The target is MOB kinase activator-like 1 A from Tritrichomonadida.

Target sequence: MAPKRRTKNAVMTVMCDKTAKILVKKYSRLENVKGDHLDIDYEKITMEKPANLTNDDWLIVTLVDFLHRVELLYSSCSLFCTSDTCPMFNAGPHYKYFWDDSDSPTPIQVSAPEYFSYLKRFIKRNLQDPNIIPGKSGEKLNEDALSTLKMCYRRLFRILAHLYVCHFQNISSIQEPNVVEIMNTILTHYTKFALAQGMIDLPDLEMLSPVFAAINKDSGNPLCPVYENVKSQ

Starting minibinder: MDDIDIEDLEEMFEEIKYYAKENGIYLPFLEDAVENLLKELKEKGDVDEEIKEQILQLFMYAASFIDFLASDD

Co-folded model of the target and the binder:
Amino acid sequence: MAPKRRTKNAVMTVMCDKTAKILVKKYSRLENVKGDHLDIDYEKITMEKPANLTNDDWLIVTLVDFLHRVELLYSSCSLFCTSDTCPMFNAGPHYKYFWDDSDSPTPIQVSAPEYFSYLKRFIKRNLQDPNIIPGKSGEKLNEDALSTLKMCYRRLFRILAHLYVCHFQNISSIQEPNVVEIMNTILTHYTKFALAQGMIDLPDLEMLSPVFAAINKDSGNPLCPVYENVKSQ
Amino acid sequence: MDDIDIEDLEEMFEEIKYYAKENGIYLPFLEDAVENLLKELKEKGDVDEEIKEQILQLFMYAASFIDFLASDD
């Protein structure tokens, strides 16, 4: 039974050929793949707020953009990250994660694919509920909404943490594209943004300390900026 | 690097709005931001590459939002 992917056709099918090619090319640059035409400063694009968005709106759109990038990354791992190989979602023996929301009286054990499915539904539900996240332009988020966004950021980071801790050897064998470089780019942009915005805390990053140390050691690599906040704690 | 003018950006914006509407999705804060930047770009005469980059970033955000909300669970 072939999987149905509504998202692969959503924006592209209604756009004219020229517009679709521009947007596809833009997405390809987010993977940070070298080519003759890649001269856009991705750090500037991802770390500078567009002037006409409030900071709160920027947190919302950046979460969805980051989720999209993580989803694409995770799809490349579907052959080795399954309910059979990862029946208990974790980022190592000291970081086991149950799914916890208001729909269940107690946290439940979930596989890695199940956790990501629950997380995607959780994010979508909250973005569509005006009692949680208002849909009006320029409206300031209250403390409950900001707490919900922080939970989304923290839980989404756990997907990255799982891939590094549990699947790095398999991921490192994928060379076309270089999935490790894509994953490091996503981690770098996410952690820099989320730390600066208070959407994640240094203890949440603990299990990836060896990864951050390795990235920081390669200080001349444009894909691996120095993480001073992680180091200084 | 890409030779994108204001007409290209306006066409892309109309297609994104159309696709959002076809999926029952309304993104007022992104639409307002793009409209304001397009207005500023027209006033400055289609030479401000920083404004064009911000518009393209907003299109990327909008595309991600529409794809996510329109996707099956």
């Amino acid at each position: 039974m072939a999987p149905k992917r509504r998202t692969k056709n959503a924006v592209m099918t209604v756009m004219c050929d020229k517009t679709a090619k521009i947007l596809v090319k833009k997405y390809s640059r987010l993977e940070n793949v070298k080519g003759d035409h890649l001269d856009i400063d991705y750090e500037k694009i991802t770390m500078e707020k567009p002037a006409n968005l409030t900071n709160d709106d920027w947190l919302i759109v950046t979460l969805v953009d980051f989720l999209h990038r993580v989803e694409l990354l995770y799809s490349s791992c579907s052959l080795f990250c399954t309910s059979d190989t990862c029946p208990m979602f974790n980022a190592g023996p000291h970081y086991k994660y149950f799914w916890d929301d208001s729909d269940s009286p107690t946290p439940i054990q979930v596989s890695a694919p199940e956790y990501f499915s629950y997380l995607k539904r959780f994010i979508k539900r909250n973005l569509q509920d005006p009692n949680i996240i208002p849909g009006k332009s320029g409206e300031k988020l209250n403390e409950d909404a900001l707490s919900t966004l922080k939970m989304c950021y923290r839980r989404l980071f756990r997907i990255l943490a799982h891939l590094y801790v549990c699947h790095f050897q398999n991921i490192s064998s994928i060379q076309e594209p270089n999935v490790v470089e894509i994953m490091n780019t996503i981690l770098t942009h996410y952690t820099k943004f989320a730390l600066a915005q208070g959407m994640i805390d240094l203890p949440d990053l603990e299990m990836l300390s060896p990864v951050f140390a390795a990235i920081n050691k390669d200080s001349g690599n444009p894909l691996c900026p120095v993480y001073e906040n992680v180091k200084s704690q | 690097m890409d030779d994108i003018d204001i007409e290209d950006l306006e066409e892309m914006f109309e297609e994104i709005k159309y696709y959002a509407k076809e999926n029952g999705i309304y993104l007022p804060f992104l639409e307002d931001a793009v409209e304001n930047l397009l207005k500023e770009l027209k006033e400055k005469g289609d030479v401000d590459e920083e404004i064009k980059e911000q518009i393209l970033q907003l299109f990327m955000y909008a595309a991600s939002f529409i794809d996510f909300l329109a996707s099956d669970d």

Every structure and outcome here is computed from models of the interface, not measured.

The first step changes the binder's aspartate 32 to leucine, at a helix 2 position that grazes the target's Ser137. The predicted outcome for engagement of the target is a loss. Leu32 finds no steady partner, and the binder's Met12 loses the target's Leu23. A greasy side chain probably gains little at this polar edge. The starting design stays the parent, the best so far and the basis for the next substitution.

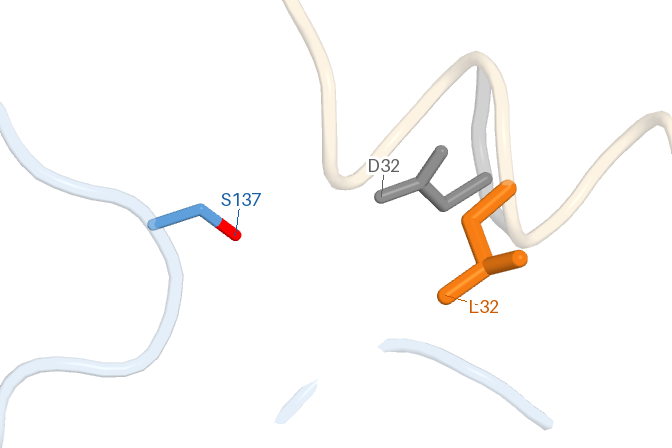
Aspartate 32 to leucine near the target's Ser137, with the old side chain gray, the new one orange and target residues blue. Each close-up shows one of several predicted models, with close polar atoms joined by dashes; the description keeps to bonds found in a majority of the models.

Next is glutamate 53 to aspartate in helix 3, where the glutamate brushes the target's Lys44. In summary, the modelled change is neutral. The shorter acid loses that faint contact, which apparently contributes little, and the parent stands.

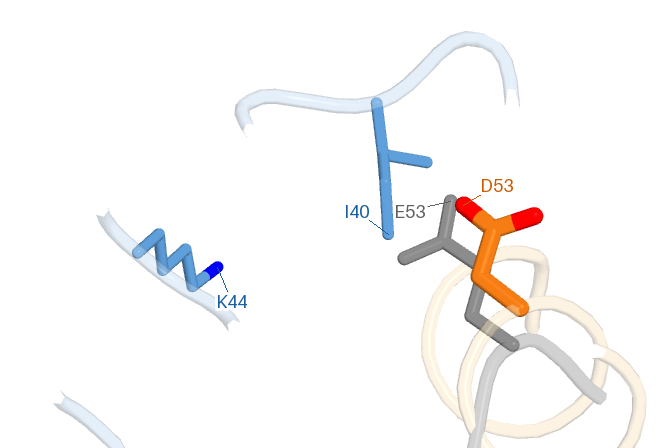
Glutamate 53 to aspartate, with the target's Ile40 and Lys44.

Tyrosine 61 to asparagine alters a helix 3 residue that hydrogen-bonds to the target's Trp58 and rests against Trp58, Val61 and Asp65. This variant is predicted to bind worse. Of those partners, Asn61 keeps only Val61. A small amide likely cannot replace a ring that both covers surface and supplies a hydroxyl, so the tyrosine stays.

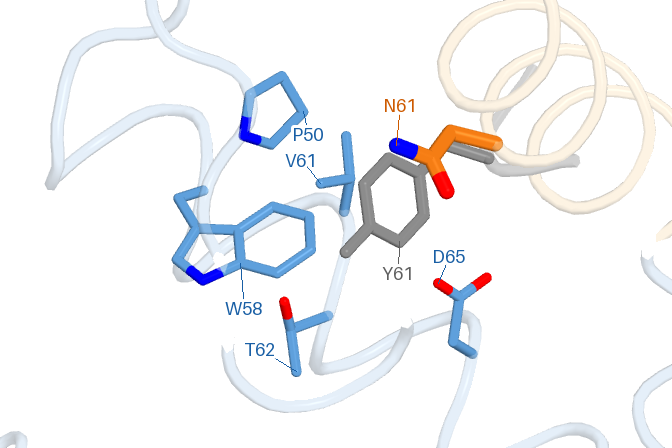
Tyrosine 61 to asparagine, with the target's Trp58, Val61 and Asp65.

The following step pairs phenylalanine 29 to tyrosine with phenylalanine 68 to aspartate. Phe29, in helix 2, lies against the target's Asp57, Val61 and Ser137. Phe68, in helix 3, nestles among the target's Val64, Leu67, Lys120, Ile123, Lys124 and Leu127. In the models, the pair appears to compromise binding severely, and it is dropped. The binder cannot be placed reliably, so there are no new contacts to read. Putting a charge into Phe68's largely hydrophobic pocket is the natural suspect, but neither substitution is tested alone.

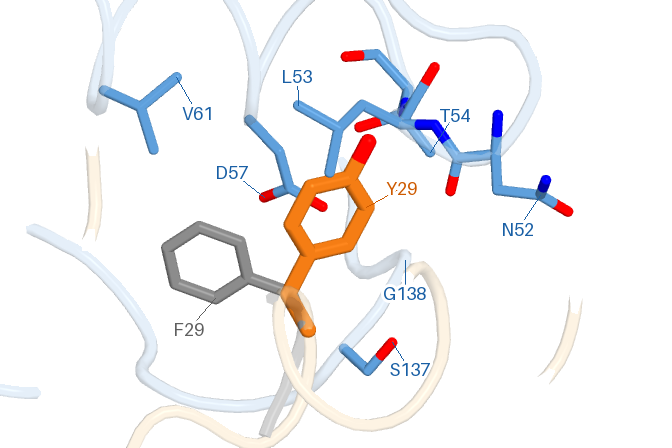
Phenylalanine 29 to tyrosine, laid onto the parent's pose, with the target's Asp57, Val61 and Ser137.

Glutamine 57 to threonine comes together with alanine 63 to valine, both in helix 3. Gln57 hydrogen-bonds to the backbone of the target's Ile45 and touches Ile45 and Pro50, while Ala63 just reaches the target's Val11 and Tyr27. The computed outcome is an improvement, and this becomes the parent. Thr57 gives up the hydrogen bond and only skims the target's Lys26 and Pro50, whereas Val63 settles against Val11. Added hydrophobic contact may outweigh the lost bond, though the credit belongs to the pair.

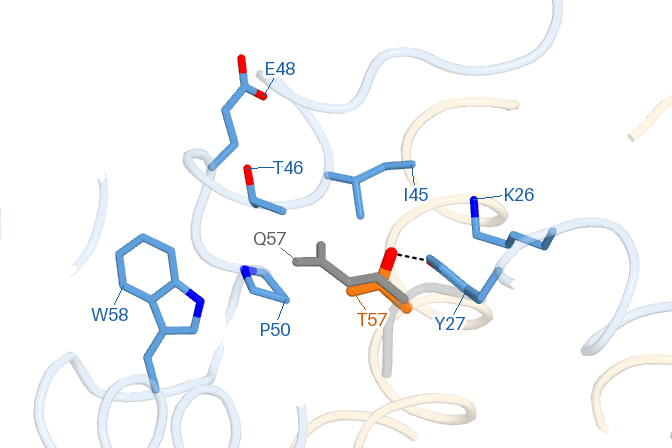
Glutamine 57 to threonine, with the target's Lys26, Ile45 and Pro50.

Now tyrosine 18 to glutamate is combined with aspartate 67 to asparagine. Tyr18, in helix 1, grazes the target's Arg5, and Asp67, in helix 3, sits against the target's Ala10. The prediction amounts to a neutral change. Glu18 has no lasting partner, Asn67 lightly touches the target's Val11, and the binder's Tyr61 loses its hydrogen bond to Trp58. Both substituted positions look peripheral, and neither change is kept.

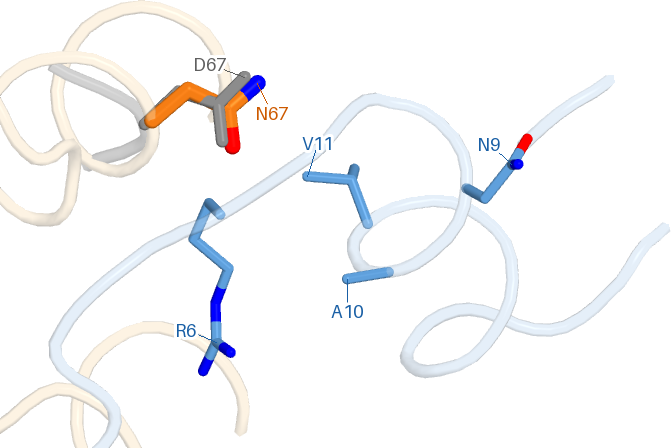
Aspartate 67 to asparagine, with the target's Arg6, Ala10 and Val11.

Serine 64 to asparagine changes a helix 3 residue in faint contact with the target's Val64, Asp65 and His68. The variant is expected to bind better and takes over as the parent. Asn64 hydrogen-bonds to the target's Asp65 and leans on His68. The longer amide seems to span a gap that serine leaves open, and its NH2 group suits an acidic partner.

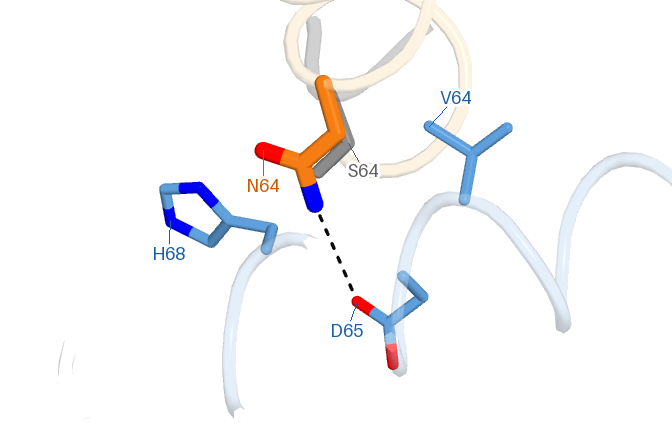
Serine 64 to asparagine, with the target's Val64, Asp65 and His68.

With glutamine 54 to asparagine, the residue in question is a helix 3 amide that hydrogen-bonds to the backbone of the target's Ala51. Going by the models, this appears to compromise binding. Asn54 holds no steady contact. The binder's Glu50 also loses its salt bridge to the target's Lys44, and Tyr61 loses Pro50 and its bond to Trp58. The Ala51 bond may help seat this stretch of helix, and Gln54 stays.

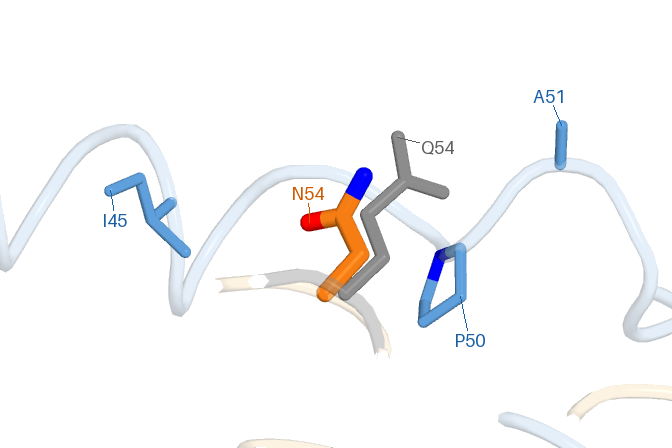
Glutamine 54 to asparagine, with the target's Ile45, Pro50 and Ala51.

Glutamate 22 to alanine trims a helix 1 residue with no regular target contact. The outcome for predicted engagement is no change. Alanine makes no contact either, as suits a position outside the interface, and the parent is retained.

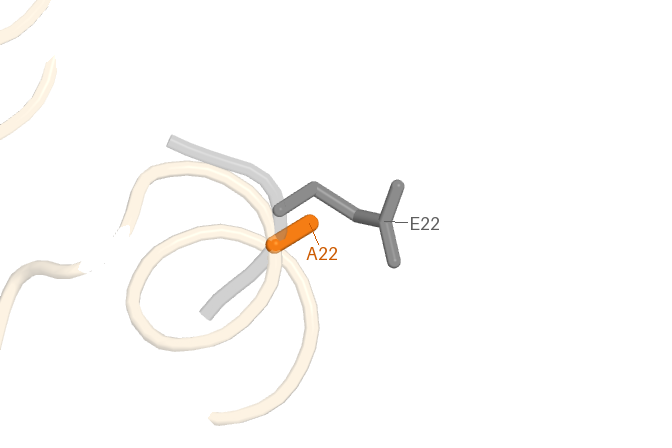
Glutamate 22 to alanine, with no target residue close enough to draw.

Tyrosine 18 to glutamate then returns alone, with the tyrosine now skimming the target's Arg6 and Val11. The computed effect is neutral, so it is not carried forward. Glu18 again finds no partner, but the binder shifts. Its Glu53 gains a salt bridge to the target's Lys44 and Thr57 meets Ile45, while Met12 leaves Thr19 and Ile22. These gains and losses may roughly cancel.

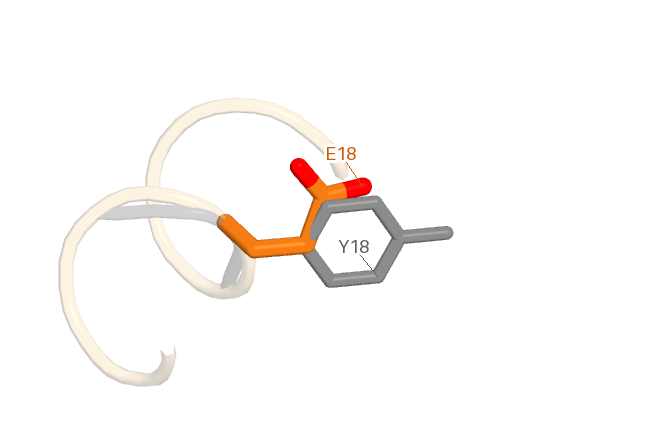
Tyrosine 18 to glutamate, with the old binder laid onto the new pose and no target residue close enough to draw.

Another step joins methionine 60 to threonine with valine 63 to phenylalanine in helix 3. Met60 lies against the target's Tyr27, and Val63 here just touches the target's Leu23. The double variant is predicted to bind worse and is set aside. Phe63 reaches the target's Met15 and Leu23, but Thr60 hardly meets Tyr27, and the Glu50 salt bridge to the target's Lys44 disappears. Lost methionine packing or crowding by the new ring could be responsible, and this step cannot separate them.

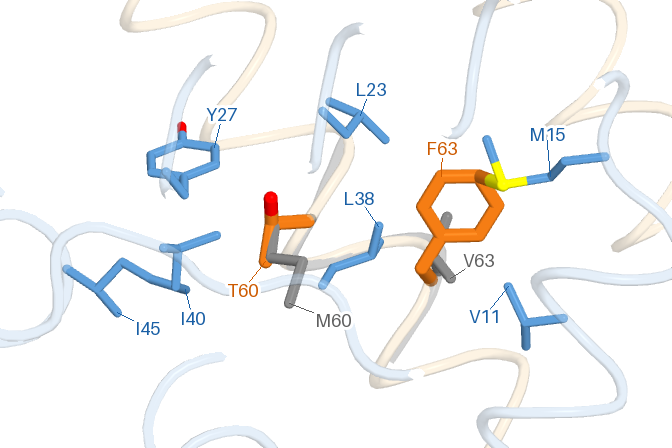
Methionine 60 to threonine and valine 63 to phenylalanine, with the target's Met15, Leu23 and Tyr27.

Threonine 57 to glutamate revisits a residue lightly touching the target's Lys26 and Pro50. The substitution appears to compromise modelled binding, so Thr57 remains. Glu57 has the same faint contacts and forms no salt bridge with the lysine. Helix 1 trades several contacts, including Glu15's hydrogen bond to the target's Thr19, but nothing at position 57 clearly explains the loss.

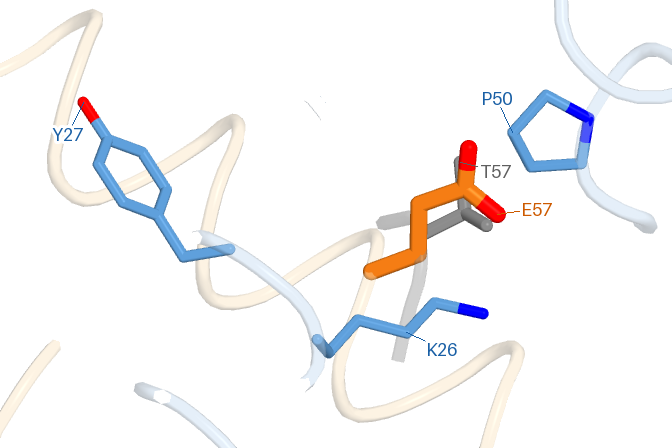
Threonine 57 to glutamate, with the target's Lys26, Tyr27 and Pro50.

Proline 28 to alanine affects a helix 2 residue that brushes the target's Gly135. The predicted outcome is no change. Ala28 brushes the target's Ser137 instead. Elsewhere, the binder's Met60 and Asp67 gain contacts while Phe65 loses its own, possibly an even trade. The parent keeps its proline.

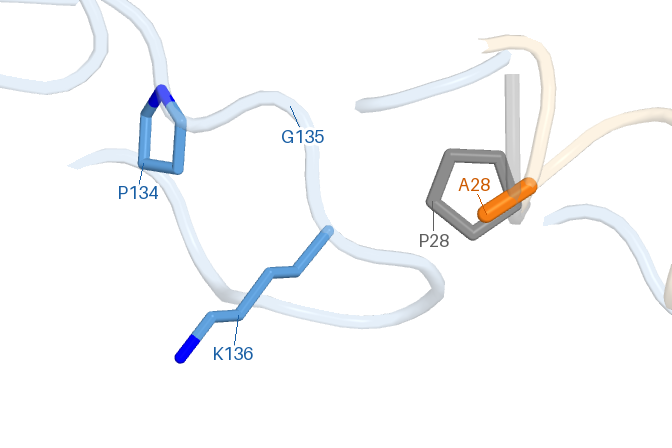
Proline 28 to alanine, with the target's Pro134, Gly135 and Lys136.

Phenylalanine 65 to methionine swaps a helix 3 ring that sits on the target's Ile60, Val61, Val64 and Leu127. The models sum this up as an improvement, making it the new parent. Met65 keeps all those partners except Leu127, and the binder's Tyr61 gains the target's Leu53. A flexible hydrophobic chain may fit this patch more comfortably and let its neighbor settle in.

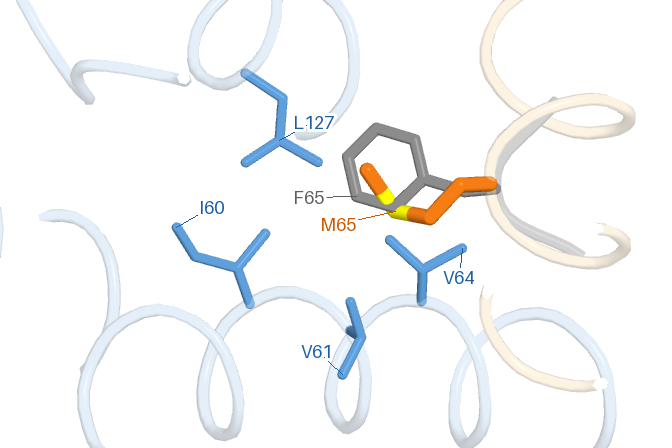
Phenylalanine 65 to methionine, with the target's Ile60, Val61, Val64 and Leu127.

Asparagine 23 to aspartate is tried alongside asparagine 36 to serine. Asn23, in helix 1, has no steady target contact, and Asn36, in helix 2, rests on the target's Asn52. The variant is expected to bind about as well and is not adopted. Asp23 forms a salt bridge with the target's Arg6, and Ser36 hydrogen-bonds to Asn52. However, the binder's Asp8, Glu53 and Asn64 lose contacts with Lys18, Arg29 and Tyr27 respectively, which may offset the gains.

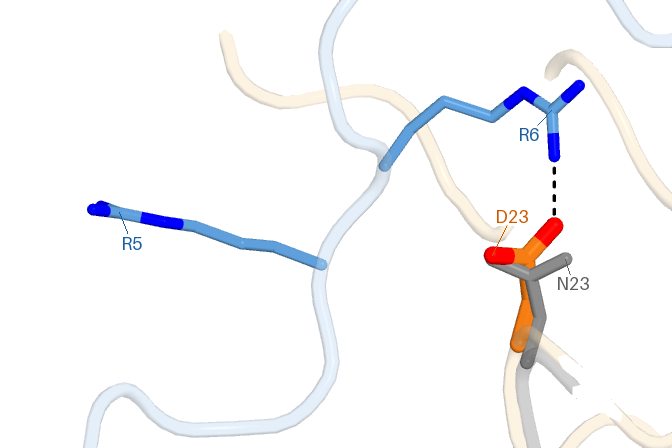
Asparagine 23 to aspartate, with the target's Arg5 and Arg6.

Glutamine 54 to aspartate returns to the residue bonded to the backbone of the target's Ala51. In the prediction it appears to be neutral, and Gln54 is kept. Asp54 preserves a hydrogen bond to that backbone and adds contact with the target's Pro50, although the binder's Asn64 loses Tyr27 and His68. Aspartate is about as short as asparagine, so keeping the Ala51 bond seems to matter more than length, with the caveat that the parents differ.

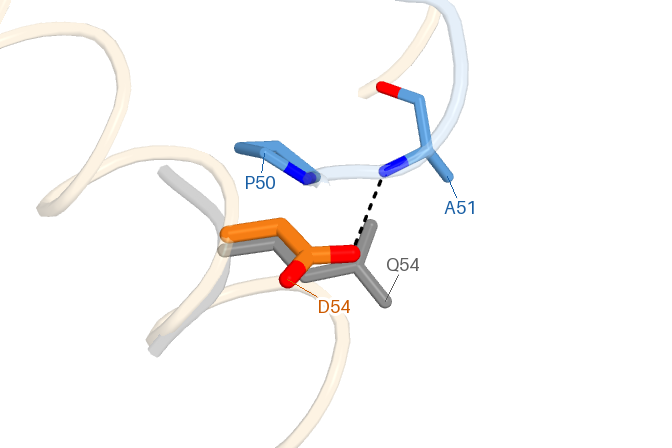
Glutamine 54 to aspartate, with the target's Pro50 and Ala51.

Asparagine 23 to lysine puts a positive charge where the parent has no lasting target contact. The computed outcome for engagement is no change, and the parent stands. Lys23 finds no partner, and the binder's Phe68 loses a backbone hydrogen bond to the target's Lys124. Position 23 seems tolerant of either charge.

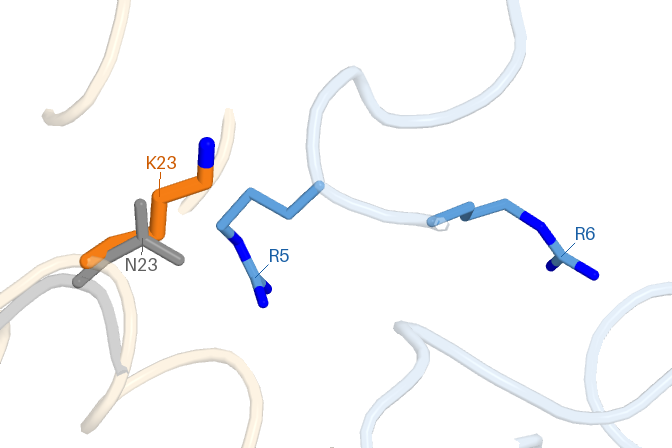
Asparagine 23 to lysine, with the target's Arg5 and Arg6.

The best design overall carries glutamine 57 to threonine, alanine 63 to valine, serine 64 to asparagine and phenylalanine 65 to methionine. It is predicted to bind far better than the start, with a confidently modelled interface.

Final sequence: MDDIDIEDLEEMFEEIKYYAKENGIYLPFLEDAVENLLKELKEKGDVDEEIKEQILTLFMYAVNMIDFLASDD

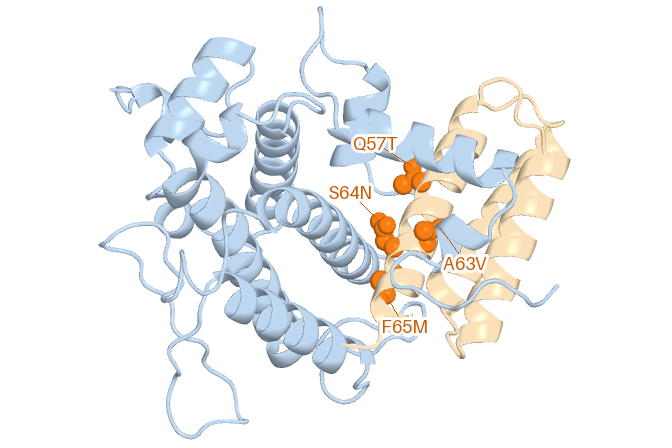
The final complex, with the target pale blue, the binder pale orange and side chains that differ from the start as orange spheres.

The predictions favor a binder anchored by helix 3. They favor tyrosine at binder position 61 against the target's Trp58 and Val61, flexible methionine at 65 on the Ile60, Val61 and Val64 patch, and asparagine at 64 to bond with Asp65. Position 54 does best with a side chain that holds the target's Ala51 backbone. Thr57 and Val63 are favored as a pair, and in the final model Thr57 hydrogen-bonds to the target's Lys26.

The binder's Phe68, Phe29 and Met60 also carry much of the modelled packing and look worth keeping, though each was changed only alongside another residue. Helix 1 adds Met12 against the target's Ile22 and Leu23, and a salt bridge from Asp8 to Lys18. The models disfavor leucine at binder position 32, asparagine at 54 or 61, glutamate at 57, threonine 60 with phenylalanine 63, and above all tyrosine 29 with aspartate 68. The substitutions tried at peripheral positions 18, 22, 23 and 28 make little predicted difference.